The starting design was a 63-residue minibinder modelled against an ester cyclase from Acidisoma cellulosilyticum, or possibly one domain of that protein.

Target sequence: MTKTELSDLYRDYIACLNAQDWPRLGQFVHQQAVHNGRPFGLTGYRAMLEQDFRDIPDLHFTIQRLIVDPPMIASRLQFDCTPRASFLGLPVNGRRISFTENVFYECRDGKIADVWSVIDKPAIEAQL

Starting binder sequence: NEEALYNALSEIFSWISKEFGYGRPLTEEEIEEAAKKLDELIEKYGVTDKEQAKAAMLAYASR

A model of the two together, with the target as the first chain:
């Protein structure tokens, strides 16, 4: 897969998440997907994302930085959203917050297979 | 099958987030409680891939 093809795949993946197009998720996410070293599988990955949108109804993924070096993707995602209750053990409780997530991905079989994610929790704490 | 697995995981993730808060790692005691709840959901939905259900729950509980 070329850099351009992988970059387009990633942007389409983010668009799929923002559209909450769960039937299409398997086009982008591997059946045996691993997240932060743990085996969610595609089914678990979908269920996790659906719960994310239930807890944060205005959740929206904005790409701030994208670096692609096949089979790897590195992305910084921006969020400006309103978690309903606690988030990351913090009492957000319906306040609108702004934060980033830095994510590394490794692709396998033309799909996202391994995901390593870190959310900027201190930035959220500073807003509460 | 996949539908049963999805239903059990969707419900256990919702239950965990409501009971213990969204987005934080669970304690060992909370994980034990969630595992008991998941066993109920496995029976309720007829989940056949029990190992995958438990692995996915642990993945969610540890994020």
């Amino acid at each position: 897969m070329t850099k351009t093809e992988l970059s387009d795949l990633y942007r389409d993946y983010i668009a799929c998440l923002n559209a909450q197009d769960w039937p299409r998720l398997g086009q982008f996410v591997h059946q045996q997907a691993v997240h932060n070293g743990r085996p969610f599988g595609l089914t678990g990955y979908r269920a996790m994302l659906e719960q994310d949108f239930r807890d944060i109804p205005d959740l929206h993924f904005t790409i701030q930085r994208l670096i692609v070096d096949p089979p790897m993707i590195a992305s910084r995602l921006q969020f400006d959203c309103t978690p309903r209750a606690s988030f990351l053990g913090l009492p957000v409780n319906g306040r609108r917050i702004s934060f980033t997530e830095n994510v590394f991905y490794e692709c396998r079989d033309g799909k996202i297979a391994d995901v390593w994610s870190v959310i900027d929790k201190p930035a959220i704490e500073a807003q509460l | 099958n996949e539908e049963a697995l999805y239903n059990a995981l969707s419900e256990i993730f919702s239950w965990i987030s409501k009971e213990f808060g969204y987005g934080r790692p669970l304690t060992e005691e909370e994980i034990e409680e969630a595992a008991k709840k998941l066993d109920e959901l496995i029976e309720k939905y007829g989940v056949t891939d029990k190992e995958q259900a438990k692995a996915a729950m642990l993945a969610y509980a540890s994020r």

Every structure and binding change described here came from computation, and none was seen in an experiment.

The binder met the target with two helices and a loop. On helix 1, L5 and L9 rested against target T43, Y6 hydrogen-bonded to target E50, and F13 lay among target F40, G44, A47, M48 and Q51. From the loop, Y22 hydrogen-bonded to target D52 and reached the target loop around F87. On helix 3, A59 and Y60 covered target F40, and just beyond, the binder's R63 formed a salt bridge with target D52.

Mutations were all in the binder, and each mutant was compared with the parent, the best design up to that point.

For E32A/S62Q, the predicted binding outlook was positive. Position 32, on helix 2, had no lasting contact with the target as either residue. On helix 3, Q62 lay against target R38 and hydrogen-bonded to it, just as serine had. Glutamine offers a longer polar arm to an arginine, but the unchanged contacts did not explain the gain. This mutant became the parent.

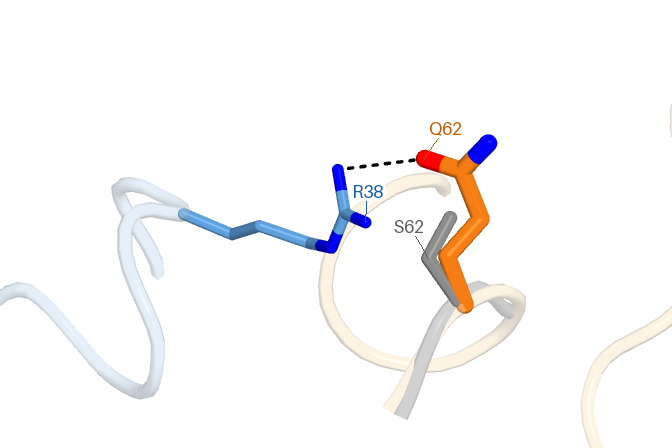
S62Q beside target R38, with the old side chain in gray, the new one in orange and target residues in blue. Only one of the repeated predictions is pictured each time, with dashes for its possible hydrogen bonds; the text follows the consensus of the predictions, so the two can differ.

The thing to know about E2L/L58Y was that it greatly weakened the predicted interaction. In the parent, E2 on helix 1 only grazed target Q31 and T43, and L58 on helix 3 grazed target R38. The mutant could not be placed reliably on the target, so there were no new contacts to interpret. The parent was kept.

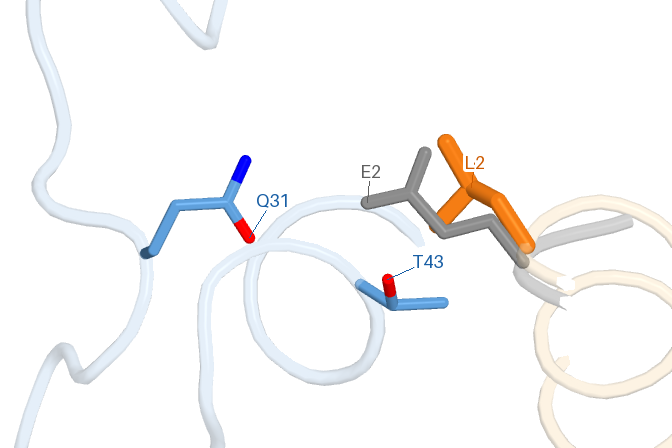
E2L near target Q31 and T43, with the mutant overlaid on the parent's pose.

Y6F/F13Y seemed to diminish predicted affinity sharply. The binder moved to a different surface, where F6 met target residues including R65, I67 and F104, and Y13 met target F104 and W116. The mutations had removed the hydroxyl that bonded to target E50 and added one to a ring in largely nonpolar surroundings. Either could have unsettled the original pose, and neither was retained.

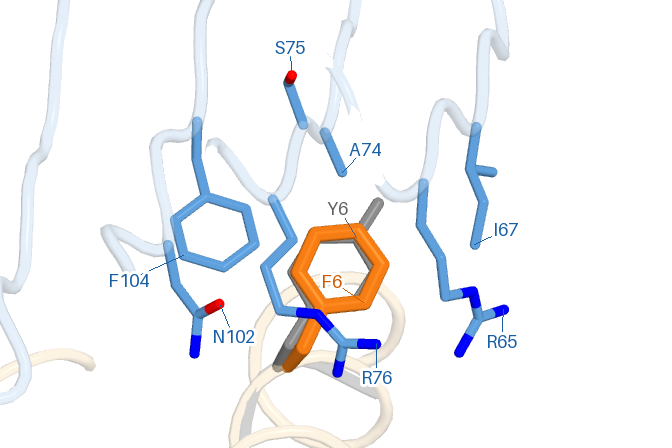
Y6F among target R65, I67, R76 and F104, with the parent overlaid on the mutant's pose.

The outlook for T27S/K54Y was an improvement in predicted binding. Neither position 27 in the loop nor position 54 on helix 3 held a steady contact with the target, before or after. An indirect effect on the binder's shape was possible, but the contacts gave no explanation. Both mutations joined the parent.

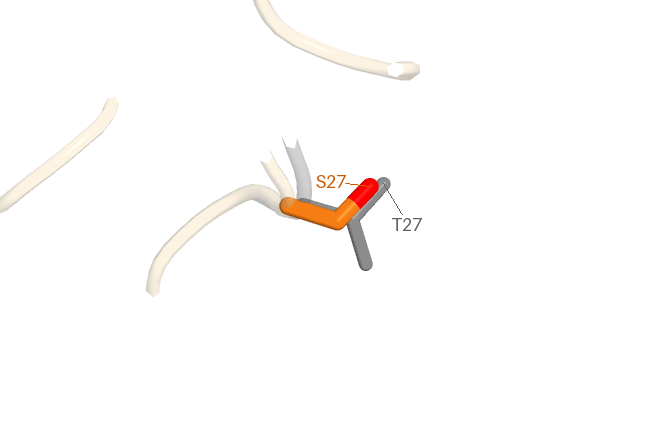
T27S, with no target residue close enough to be drawn.

What mattered about Y6F/K36A was that it left the modelled interaction much weaker. Position 36, on helix 2, stayed clear of the target. F6 abandoned target T43, R46 and E50 for the same distant surface as before. Two mutants sharing Y6F had now moved alike, suggesting that the tyrosine hydroxyl helped select the original site. The parent stood.

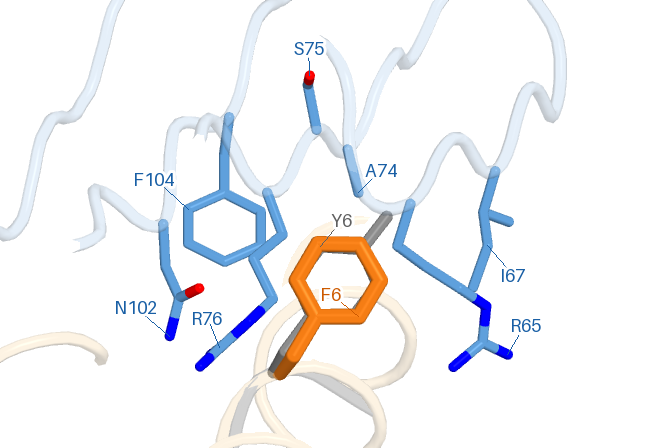
Y6F near target R65, I67, N102 and F104, with the parent superimposed on the mutant's pose.

Q52E/Q62N appeared to enhance affinity in the prediction. The binder's Q52, on helix 3, had hydrogen-bonded to the backbone of target P39 and F40, whereas E52 made no steady contact. The shorter N62 still touched target R38 but lost its hydrogen bonds there, and binder S14 lost a backbone hydrogen bond to target Q51.

The gains came elsewhere. Binder S17 hydrogen-bonded to target D55, while Y22 added a backbone hydrogen bond with target S86 and contact with target L88. Loosening helix 3 may have let this end of the interface settle more closely. This mutant became the parent.

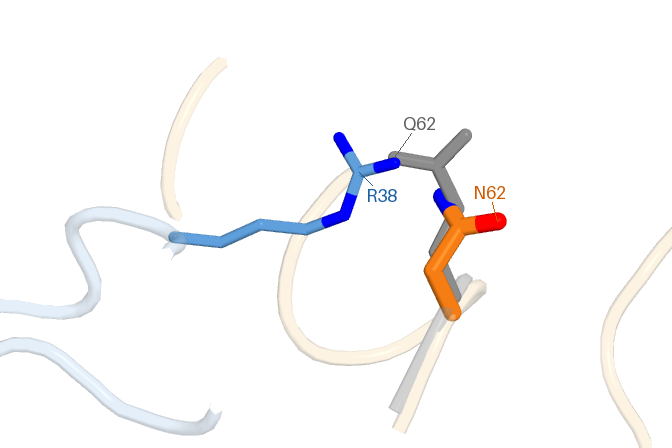
Q62N beside target R38.

For Y6W/R63M, the computed outlook was strongly negative, and no dependable pose emerged. Tryptophan put a larger ring, without a hydroxyl, where Y6 had bonded to target E50. Methionine might have suited target M48, which binder R63 touched, but could not replace the salt bridge to target D52. Either loss could have mattered, and the mutant was dropped.

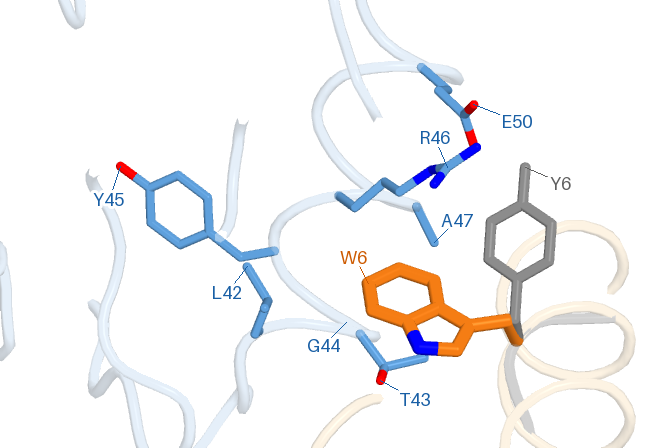
Y6W near target T43, R46, A47 and E50, with the mutant overlaid on the parent's pose.

The main point about Y22F/A56Q was that it substantially weakened predicted binding. F22 kept the backbone hydrogen bonds with target S86 and L88 but, lacking a hydroxyl, lost the bond to target D52. On helix 3, Q56 kept alanine's contact with target F40 and added hydrogen bonds to the backbone of target P39 and F40. The lost bond to the aspartate was a plausible cause, though crowding by glutamine could not be excluded. The parent was unchanged.

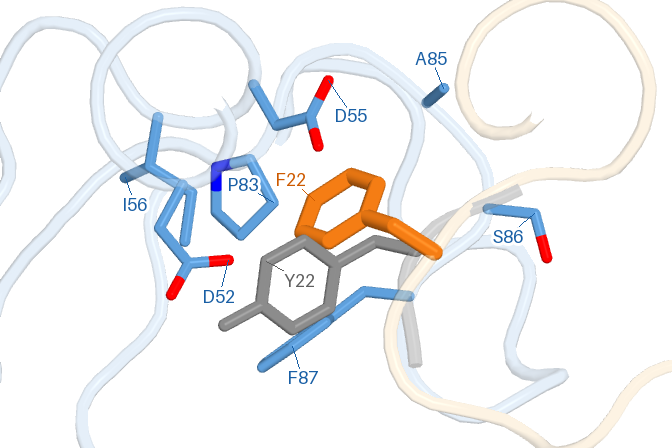
Y22F among target D52, D55, I56, S86 and F87.

F13Y/R24F seemed to reduce modelled affinity by a wide margin. This time Y13 stayed against the same target residues as F13, while F24 lost the arginine's contact with target G89. Binder S17 lost its hydrogen bond to target D55, and Y22 lost packing against target D52 and I56, despite new backbone bonds elsewhere. Either mutation may have disturbed the seating of the loop, and both were discarded.

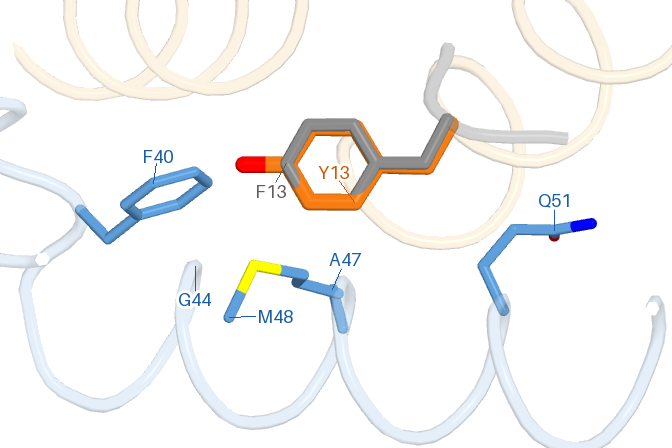
F13Y among target F40, G44, A47, M48 and Q51.

The predicted outlook for S17Y/G23F was much poorer binding. Y17 touched target D55 and A85 but gave up serine's hydrogen bond to the former. Glycine 23 had only brushed target L88, whereas F23 lay against target F87, L88 and I119. These were fitting hydrophobic partners, yet binder Y22 lost its backbone bond with target S86 and its packing against target L88. The added rings may have displaced better contacts than they made. The parent was retained.

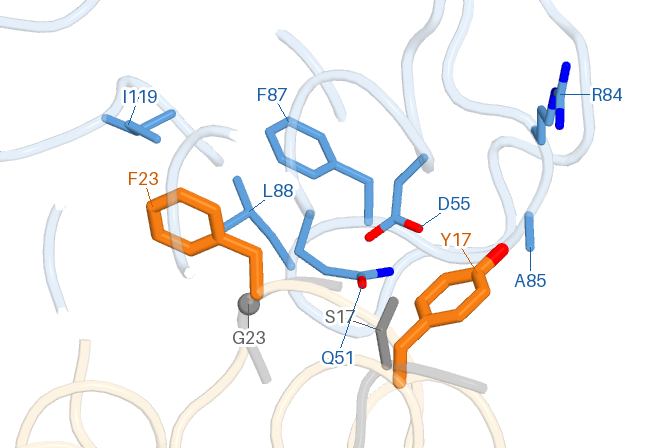
S17Y and G23F near target Q51, D55, A85, F87, L88 and I119.

The thing to note about E2N/A59F was that it severely weakened the computed interaction, leaving the binder's position uncertain. E2 had been peripheral, but A59 on helix 3 sat directly against target R38 and F40. A space that suited a methyl group probably had little room for a phenyl ring, although E2N could also have contributed. Neither was kept.

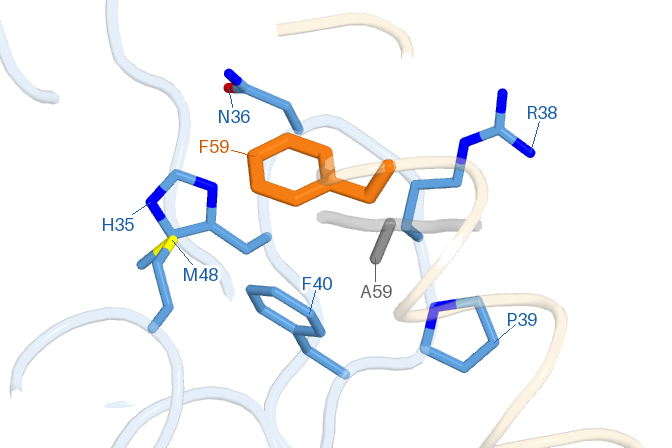
A59F near target H35, N36, R38, P39, F40 and M48.

E2K/Y60N appeared to cut predicted affinity steeply, again without a trustworthy pose. Lysine reversed the charge at the interface's edge. Asparagine replaced the ring that had covered target F40 and M48 with a short polar group, poorly suited to those hydrophobic side chains. That seemed the likelier cause, though the pair was not separated. The parent remained.

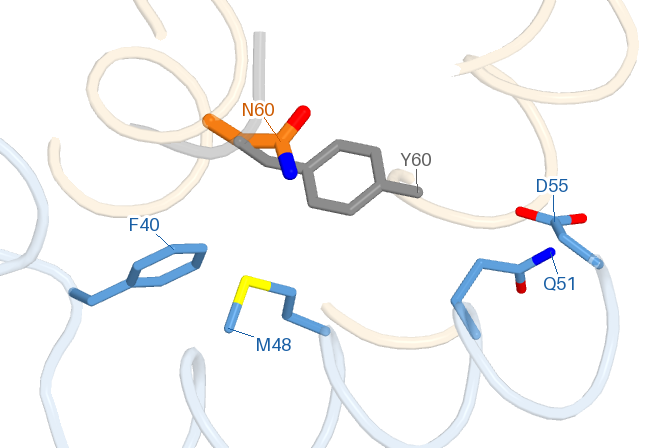
Y60N near target F40, M48, Q51 and D55, with the mutant overlaid on the parent's pose.

For F13D/L58K, the modelled binding outlook was very unfavorable, and the complex could not be modelled with confidence. L58 had hardly reached target R38, though lysine brought a like charge near it. More seriously, perhaps, aspartate put a small charged group where F13 had filled the patch around target F40, A47 and M48. The mutant was set aside.

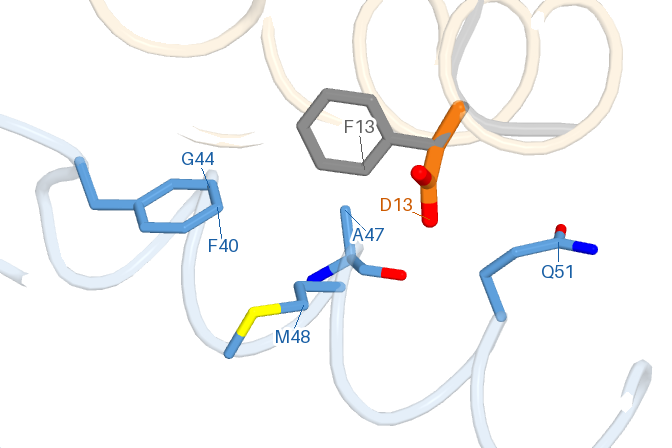
F13D near target F40, G44, A47, M48 and Q51, with the mutant overlaid on the parent's pose.

The point about S10H/A56L was that it weakened the predicted interaction, though less drastically. On helix 1, H10 turned serine's glancing approach to target R54 into a hydrogen bond. Binder L56 reached beyond target F40 to T43 and G44. Meanwhile, binder Y6 lost its hold on target E50, and L9 shifted from target T43 to A47. The larger side chains apparently nudged helix 1 out of place. The parent was kept.

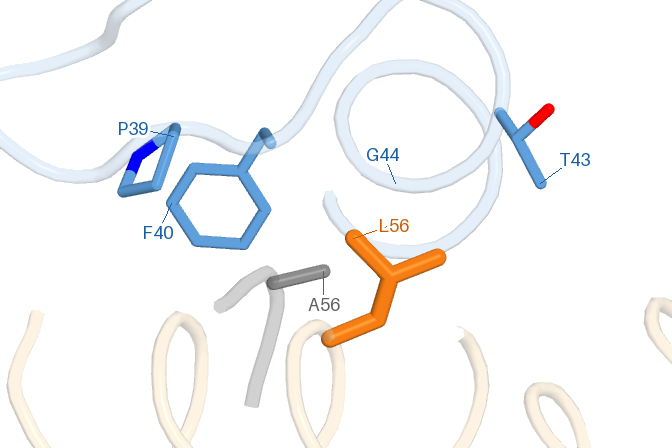
A56L against target P39, F40, T43 and G44.

S17A/Y22W seemed to lower computed affinity greatly. A17 still touched target Q51 but could not hydrogen-bond to target D55. W22 kept a hydrogen bond to target D52 and reached target I119, but lost target D55, I56 and the backbone bond with S86. Bonding to target D52 was evidently not enough, and ring shape or the serine hydroxyl probably mattered too. Neither mutation was carried forward.

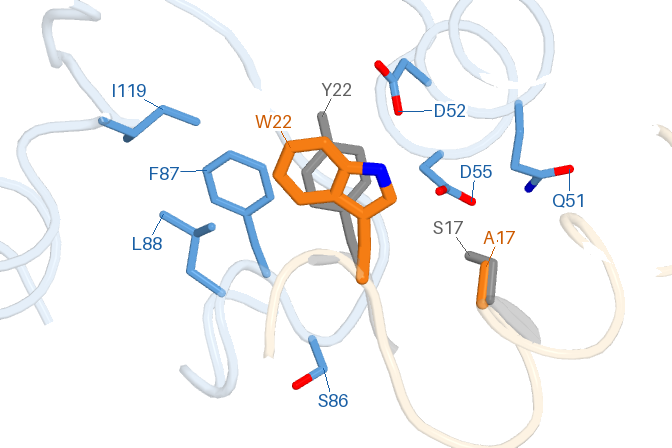
Y22W and S17A near target Q51, D52, D55, S86, F87, L88 and I119.

The outlook for Y22K/Y60E was far weaker predicted binding, with no reliable placement. Lysine might have paired with target D52 or D55, but lacked the flat ring that lay against target I56 and F87. Glutamate brought a charge to the hydrophobic target F40 and M48. Losing both aromatic contacts probably removed too much packing, and the parent stood.

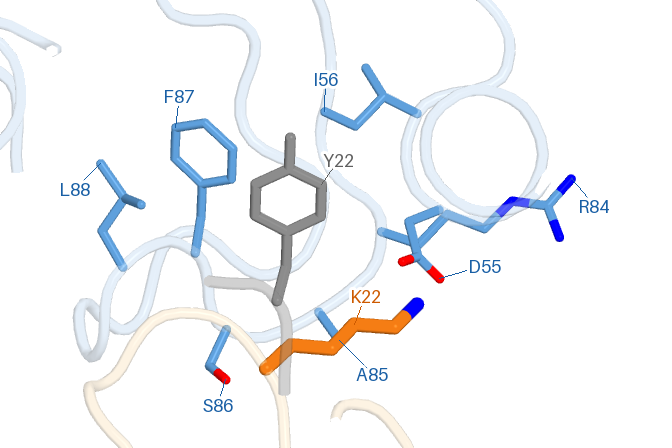
Y22K near target D55, I56, S86, F87 and L88, with the mutant overlaid on the parent's pose.

The best design overall was therefore the parent established by Q52E/Q62N. It carried T27S/E32A/Q52E/K54Y/S62N relative to the start, had a confidently modelled interface and was predicted to bind far better.

Final binder sequence: NEEALYNALSEIFSWISKEFGYGRPLSEEEIAEAAKKLDELIEKYGVTDKEEAYAAMLAYANR

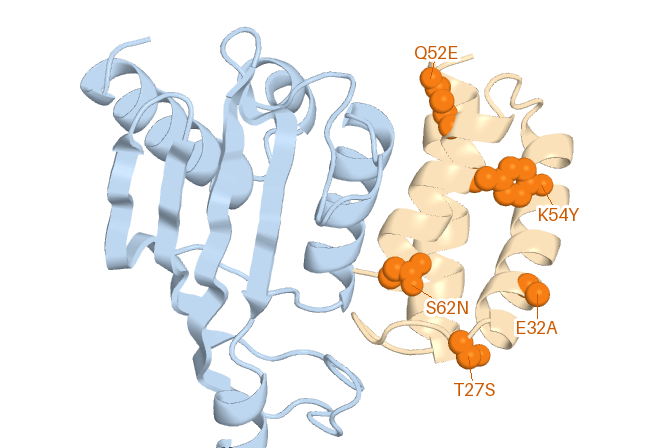
The final complex, with the target in pale blue, the binder in pale orange and side chains that differ from the start as orange spheres.

Because mutations came in pairs, the lessons for single positions were inferences. The predictions favored aromatic cover for the target's F40 and M48, supplied by binder F13 and Y60, with small alanines at binder positions 56 and 59. They favored tyrosine at binder position 6, bonding to target E50, and at 22, bonding to target D52 while fitting against the target loop from S86 to L88. Binder S17 and R63 supplied a small hydroxyl for target D55 and a positive charge for target D52.

The predictions disfavored charged or small polar replacements for the binder's interface rings, removal of the hydroxyl from Y6 or Y22, and extra bulk at close contacts, even where it added interactions. The favored changes lay away from the target or at the margins of the interface, and all left the central aromatic residues in place.